Client: The site I care about includes a lone phenylalanine, set in a loop of serines and glycine. It belongs to the probable transcriptional regulatory protein YehT from Bacillota, possibly a single domain of it.

Target: MNVEIFIDDQYEETTVKIYAKTYSKEIDWIKDQVLGHPQDKITAFAGDNVEILAYKDILRFYGLDNKVYLDTMKTTYTTRLRLYQLEDRLPKKQFIKISRSEIVNLDYVKSLDLSFSGTIALELKNGQVTYVSRRSLKNFKEALGL

Starting antibody Fv: VH: QVQLQQSGPELVRPGASVKMSCKASGYTDTDYAMHWVKQRPGQALEWIGMIISVNGQSTLNQKFRGKATLNVDKSSNTAYMQLSSLTSEDSAVYYCARLTIKHNYWGQGTTLTVSS VL: DIQMTQSPASLSASVGETVTITCRASENIDNYLTWYQQKQGKSPQLLVYNDAKLAEGVPSRFSGSGSGTQFSLKINSLQPEDFGGYFCQHQENNLLTFGGGTKLEVK

The predicted pose of the binder on its target:
């Protein structure tokens, strides 16, 4: 790994550029050391393209076919983080795990319906319907003050 | 009252493609998920996939990847499904459905017959 | 992938009888199980949703129950209009899975 440092009055803020053949864990680690783990952002993948997404724009995360996806109102991305890592990283007042395979942003819940047994169905702002597992009910209710 | 009106029956040759439609009426909510379901005569329902009207993103059952393509025209409140490389196994009734928490709306079905 | 095994595939019964249709999941499912009725040549109609709630207009002789891997639809005192097809459905990760169906026929 080579490092070059350029100092000149024309630079208004310190910038770090990373040049690499492929995206890797090493690049992710360097980014995190430089930025100090952005508290409200996540790296997401759309094919070979890499984007930095703000938490406020993410509707949910879910596991499918050994991959972790995330939805925005615009499109779906993948992340290299696992659901258990996301559960630890994400703000718990905003993101709630609703099943073994799904984490929802409460800001994107349009409506909900309580069952007779206390199970909860959710409608998200994009029109999708999903459900809070029995295992997740206590945490979900606590997050909503139910 | 919400109604889902599907396009009429289709008779096509093997190897062709077909595009069928599902138009919603009586409902002003334009942000929805539309599901598509296949049913061969006397057989179980089989989920094909769904599409989100807001951004046109779709999720397909792996069995139908490469077979089915889902699209939506939000301005006309119409969802579309295209089936390609048709074989006799594709002969079925195809339903569109909006599945909400309390209400499930199903189209009347589109009958597809693939015949030589 | 979760598999839904519905049983029986076919059932003959008389008006006034009580019948039970079963769906079994291949693994423990925490999500709701939905029940549909489908008359011959018609689209599915919602019977039971969101745990054991009856859909609007569904008679109280229908009831859903179960948890974990075992779920049942019970029809008390069958009426002539109850004969037809019945399907269970499960949703997880935006994926719908249907049971194989049960054809309820008059004896």
């Amino acid at each position: 790994m080579n490092v070059e440092i350029f100092i000149d009055d024309q630079y208004e803020e310190t910038t770090v550029k990373i040049y690499a053949k492929t995206y890797s864990k090493e690049i992710d680690w360097i980014k995190d050391q430089v930025l100090g783990h952005p508290q409200d952002k996540i790296t997401a993948f759309a094919g070979d393209n890499v984007e930095i997404l703000a938490y406020k724009d993410i509707l949910r995360f879910y596991g499918l076919d050994n991959k972790v996806y995330l939805d925005t109102m615009k499109t779906t991305y993948t992340t290299r983080l696992r659901l258990y890592q996301l559960e630890d990283r994400l703000p718990k007042k905003q993101f709630i795990k609703i099943s073994r395979s799904e984490i929802v942003n409460l800001d994107y819940v349009k409506s909900l319906d309580l069952s007779f047994s206390g199970t909860i169905a959710l409608e998200l702002k994009n029109g999708q319907v999903t459900y809070v597992s029995r295992r997740s009910l206590k945490n979900f209710k606590e997050a909503l003050g139910l | 009252q919400v109604q889902l009106q599907q396009s009429g029956p289709e008779l096509v040759r093997p190897g062709a493609s077909v595009k069928m439609s599902c138009k919603a009426s009586g409902y002003t909510d334009t942000d929805y998920a539309m599901h598509w379901v296949k049913q061969r005569p006397g057989q179980a329902l089989e989920w094909i996939g769904m599409i989100i009207s807001v951004n046109g993103q779709s999720t397909l059952n792996q069995k139908f990847r490469g077979k089915a393509t889902l699209n939506v025209d939000k301005s006309s409140n119409t969802a579309y499904m295209q089936l390609s490389s048709l074989t006799s196994e594709d002969s079925a009734v195809y339903y569109c459905a909006r599945l909400t928490i309390k209400h499930n709306y199903w189209g009347q079905g589109t009958t597809l017959t693939v015949s030589s | 992938d979760i598999q839904m095994t519905q049983s029986p595939a076919s059932l003959s019964a008389s008006v006034g009888e009580t019948v039970t249709i079963t769906c079994r999941a291949s693994e423990n499912i925490d999500n709701y199980l939905t029940w549909y009725q489908q008359k011959q040549g018609k689209s599915p109609q919602l019977l039971v949703y969101n745990d054991a709630k009856l859909a609007e207009g569904v008679p109280s002789r229908f009831s859903g129950s179960g948890s974990g891997t075992q779920f049942s639809l019970k029809i008390n005192s069958l009426q002539p209009e109850d004969f037809g097809g019945y399907f269970c459905q499960h949703q997880e990760n935006n994926l719908l899975t249907f049971g194989g169906g049960t054809k309820l026929e008059v004896k």

Consultant: That is F116. I number each chain sequentially, not by an antibody scheme, and label antibody residues heavy or light, so unlabelled ones are the target's. Every structure and outcome here is a prediction, with no measured affinity behind it. Each trial is compared with the working design, the best one up to that point.

Client: What does heavy Q57H do?

Consultant: It ranks higher and becomes the working design. In CDR-H2, the glutamine lies against T75 and hydrogen-bonds to T76. The histidine rests on T76, while nearby heavy N55 takes up a hydrogen bond to that threonine. Ring and amide may share this polar patch well, though some packing is lost elsewhere.

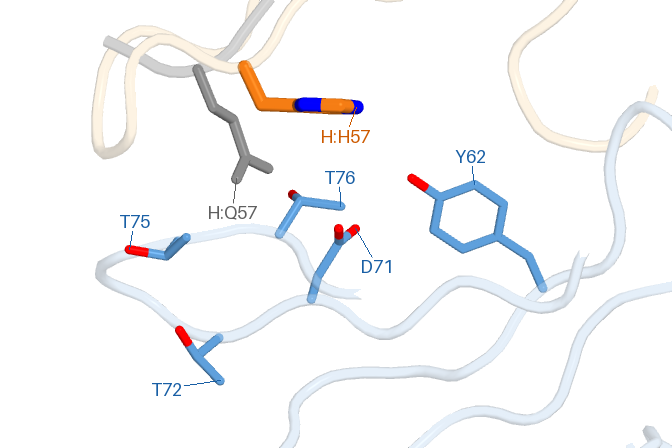
Heavy Q57H near target T75 and T76, with the old side chain gray, the new one orange and target residues blue. In every panel, a dashed line is a polar contact in that particular model; the text goes by what most predictions agree on, which may be fewer bonds.

Client: And heavy V54Q, in the same loop?

Consultant: That underperforms in silico, so valine stays. Valine touches both M73 and N126, whereas glutamine keeps only M73. The heavy N55 bond to T76 also goes, although heavy H57 forms one. A compact, nonpolar side chain probably fills this space better than a flexible, polar one.

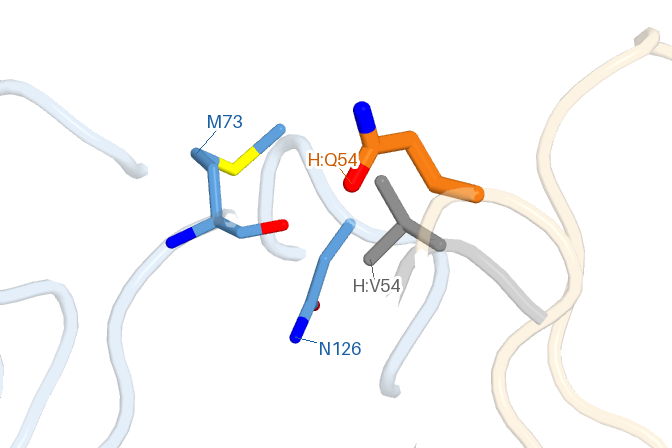
Heavy V54Q with target M73 and N126.

Client: What about heavy N55Y together with light Y32S/D51T?

Consultant: The combination is predicted to be severely damaging and is dropped. In the working design, heavy N55 hydrogen-bonds to T76 and the T72 backbone. Light Y32 bonds to the G118 backbone and leans on G118, T119 and R134, while light D51 forms a salt bridge with R134. The variant has no reliable docked structure, and no single edit can be blamed.

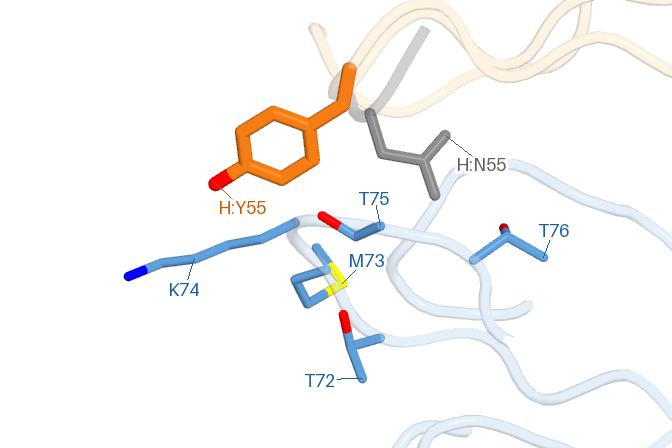
Heavy N55Y laid onto the earlier design's pose, beside target T72 through T76.

Client: Suppose the only edit is light Y32F?

Consultant: It ranks lower, and the tyrosine is retained. Without the hydroxyl, this CDR-L1 residue loses its bond to G118, and the ring sits against T119 and Y131. The salt bridge from light D51 to R134 disappears too. New hydrogen bonds form elsewhere, including one from light D30 to the R134 backbone, but the net result is still a loss.

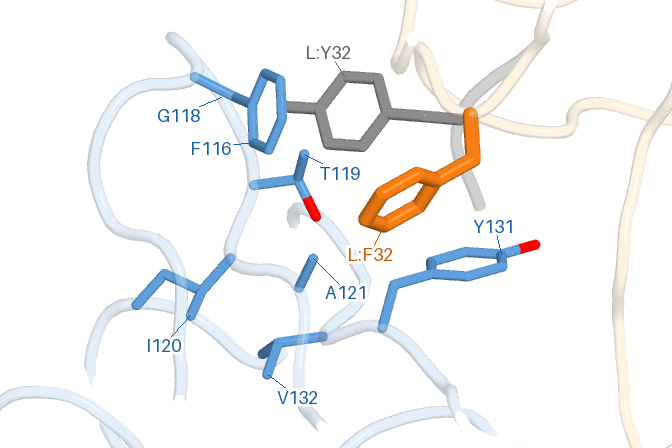
Light Y32F with target residues including G118, T119 and Y131.

Client: How does heavy Y32R fare?

Consultant: It underperforms badly in silico and is discarded. This CDR-H1 tyrosine only grazes N126 and G127, yet with arginine the complex cannot be placed with confidence. The ring may support its own loop, or a positive charge may be unwelcome near K125, but the contacts do not settle it.

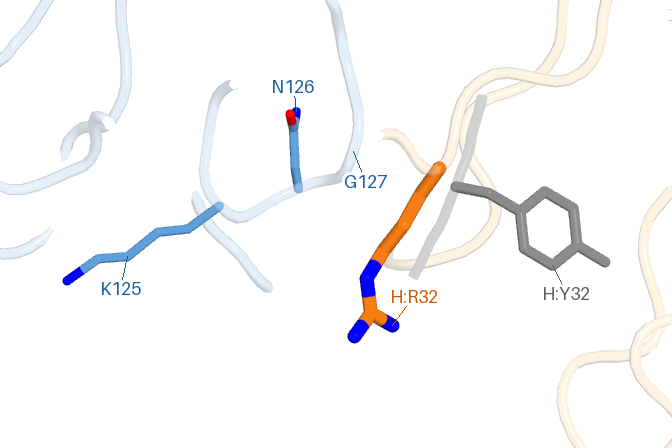
Heavy Y32R laid onto the earlier design's pose, near target K125, N126 and G127.

Client: What happens with light N94Y in CDR-L3?

Consultant: The design ranks lower, so asparagine remains. It only brushes R60, E102, Q128 and V129. Tyrosine presses against all of them, reaches T130 and hydrogen-bonds to E102. More contact is not automatically better: burying charged groups under a ring may cost more than it returns.

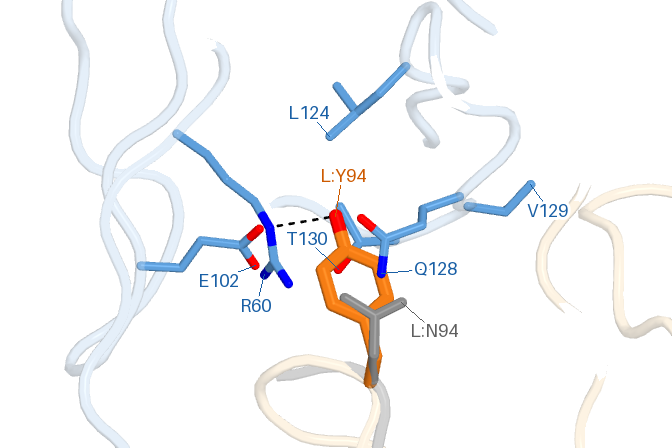
Light N94Y among target R60, E102, Q128, V129 and T130.

Client: And heavy A33Y, back in CDR-H1?

Consultant: This edit is predicted to be very damaging, and it is left out. Alanine sits against Q128, and the tyrosine variant yields no trustworthy pose. The likely reason is too little room for a large ring beside that part of the target.

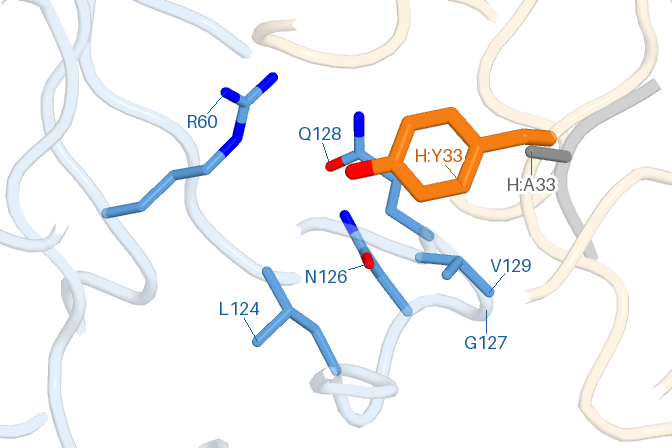
Heavy A33Y laid onto the earlier design's pose, near target N126, G127 and Q128.

Client: What comes of light N93W?

Consultant: It ranks far lower and is not kept. The asparagine hydrogen-bonds to R60 and the G63 backbone while lying against Y62. With tryptophan, the binding arrangement becomes uncertain. A bulky indole probably cannot reproduce what the small amide does here.

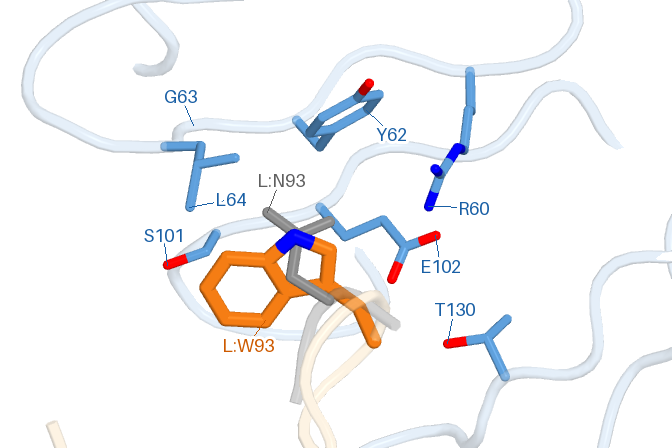
Light N93W with target residues including R60, Y62 and G63.

Client: Does light I29L change anything?

Consultant: It is predicted to be tolerated, with no clear gain, so isoleucine stays. Either side chain makes only glancing contact with R134. A few contacts shift elsewhere, but a conservative swap at the margin seems to matter little.

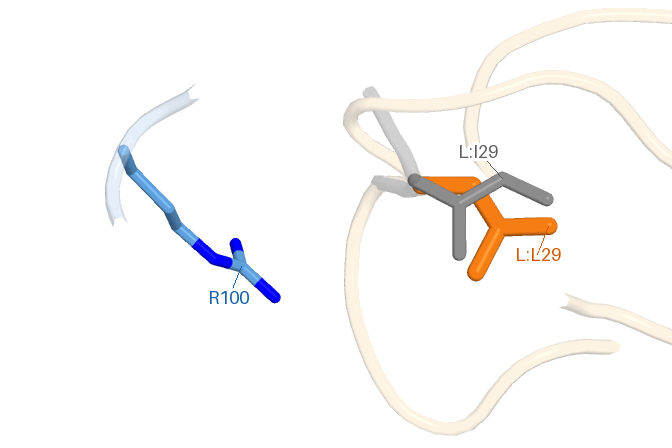
Light I29L with target R100.

Client: How about light L95A?

Consultant: Alanine underperforms in silico, and leucine is kept. The leucine meets L64 in a hydrophobic contact that alanine appears too short to maintain. The hydrogen bonds from light N93 to R60 and from heavy N55 to T76 also vanish, so the effect may spread beyond that pair.

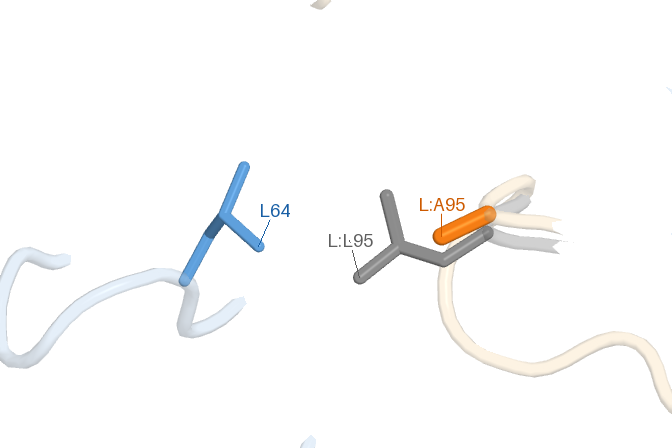
Light L95A with target L64.

Client: What does light Y32I give?

Consultant: It ranks far higher and becomes the working design. Isoleucine gives up the tyrosine's bond to G118 and settles against T119 and Y131. Elsewhere, heavy I101 gains contact with F116, light N50 hydrogen-bonds to Y131, and light D30 bonds to the R134 backbone, although light D51 loses its salt bridge.

Phenylalanine touches the same residues and loses the same bond and bridge, yet ranks lower than tyrosine, so those changes alone explain neither result. My inference is that a smaller, branched hydrophobic group lets its neighbors seat better, while a ring here needs the hydroxyl to compensate for its bulk.

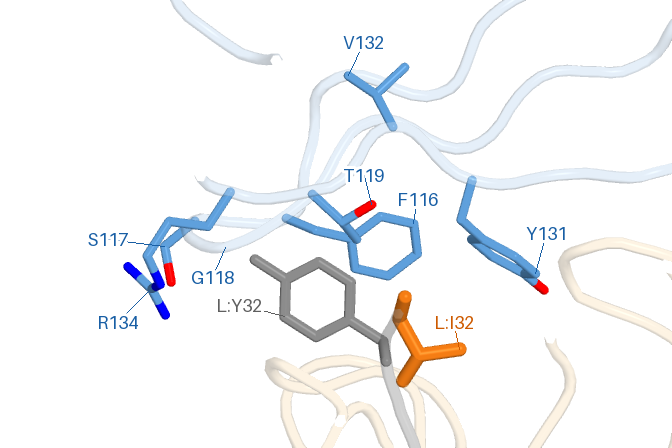
Light Y32I with target residues including F116, G118, T119, Y131 and R134.

Client: And heavy D31N/A33V/S58A as a set?

Consultant: The set is predicted to be advantageous, and all three edits join the working design. Heavy D31 only skims K125, N126 and G127, whereas asparagine hydrogen-bonds to the K125 backbone and rests on N126. Heavy A33, which by now just grazes G127, becomes a valine that reaches Q128, plausibly filling a space too small for tyrosine. Heavy position 58 has no stable target contact before or after. Since the edits arrive together, none can take the credit alone.

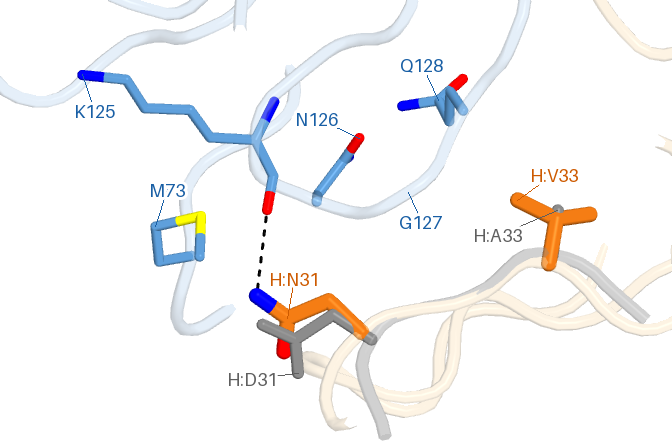
Heavy D31N/A33V with target residues including K125, N126, G127 and Q128.

Client: What is the effect of light N31D?

Consultant: It ranks about level, so the working design is unchanged. Asparagine has only fleeting contact with S117. Aspartate lies against G118, bonds to its backbone and forms a salt bridge with R134. The cost of stripping water from the charges may cancel that gain.

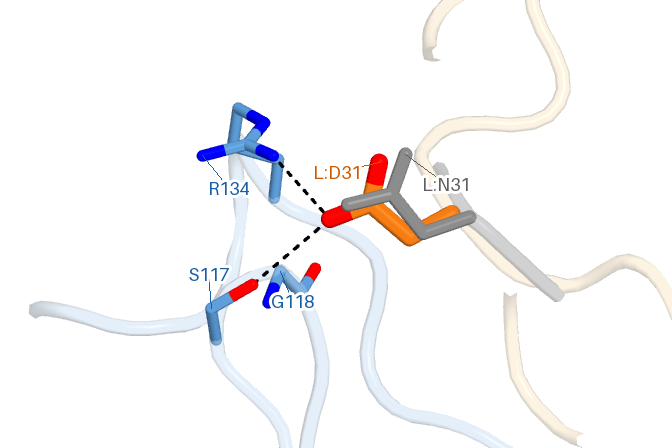
Light N31D with target S117, G118 and R134.

Client: And light N50F in CDR-L2?

Consultant: The swap is predicted to be tolerated but no better, and asparagine stays. Both residues lie against F116 and Y131. Phenylalanine forfeits the hydrogen bond to Y131, while light Q91 gains contact with that ring and heavy I101 with L122. Added packing may roughly offset the lost bond.

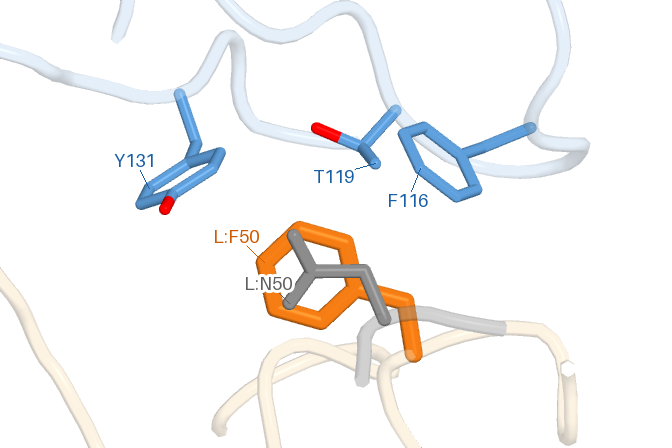
Light N50F with target F116, T119 and Y131.

Client: How does light Y49D do?

Consultant: It neither outperforms nor underperforms in silico, so tyrosine is retained. This framework position touches F116 with either side chain. Heavy I101 moves from D113 and F116 toward S111, L112 and E123. The contacts do not explain why trading a ring for a charge costs so little.

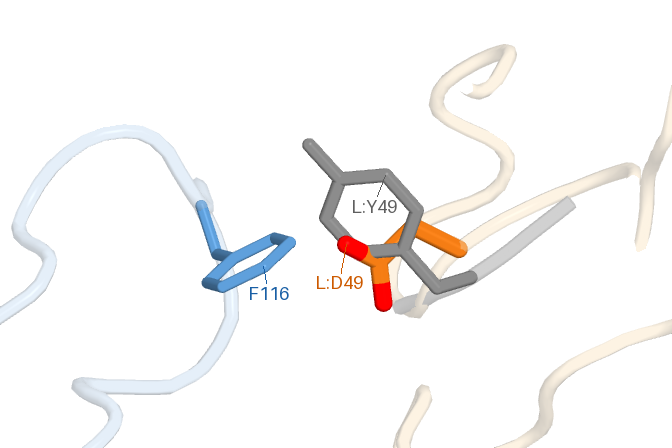
Light Y49D with target F116.

Client: Which design comes out best overall?

Consultant: The one carrying heavy D31N/A33V/Q57H/S58A and light Y32I. It ranks far higher than the start, and its interface is predicted with confidence.

Final design: VH: QVQLQQSGPELVRPGASVKMSCKASGYTDTNYVMHWVKQRPGQALEWIGMIISVNGHATLNQKFRGKATLNVDKSSNTAYMQLSSLTSEDSAVYYCARLTIKHNYWGQGTTLTVSS VL: DIQMTQSPASLSASVGETVTITCRASENIDNILTWYQQKQGKSPQLLVYNDAKLAEGVPSRFSGSGSGTQFSLKINSLQPEDFGGYFCQHQENNLLTFGGGTKLEVK

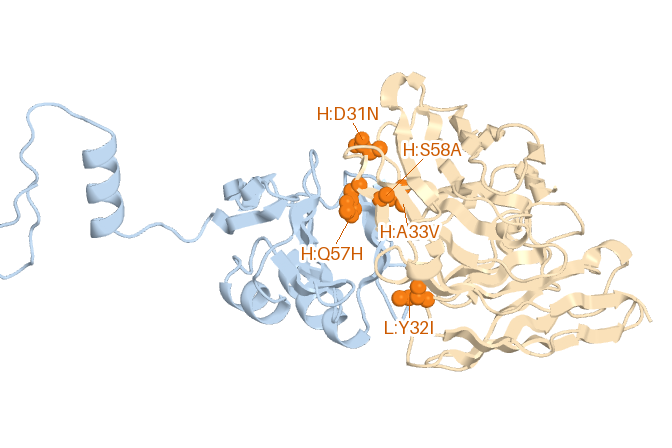
The whole final complex, with the target pale blue, the binder pale orange and side chains that differ from the start as orange spheres.

Client: So what does this target want from a binder?

Consultant: The predictions favor a branched hydrophobic residue at light 32, against T119 and Y131, which gives the clearest single gain. Beside it, heavy I101 and light CDR-L2 gather around F116, with some latitude at light 49 and 50.

Along M73 to T76, they favor compact valine at heavy 54 and histidine at heavy 57, with heavy N55 supplying hydrogen bonds. Near K125 to Q128, heavy N31 and V33 fit, though they are supported only as part of a set. In CDR-L3, small amides suit light 93 and 94, near R60 and Q128, and leucine suits light 95, against L64. Salt bridges to D65, R100 and D113 are present in the final model, but their value is untested.

The predictions argue against large rings at heavy 33 and light 93 or 94, phenylalanine at light 32, arginine at heavy 32, glutamine at heavy 54 and trimming light 95 to alanine. An extra salt bridge to R134 brings no expected benefit, and fit appears to matter more than added contact.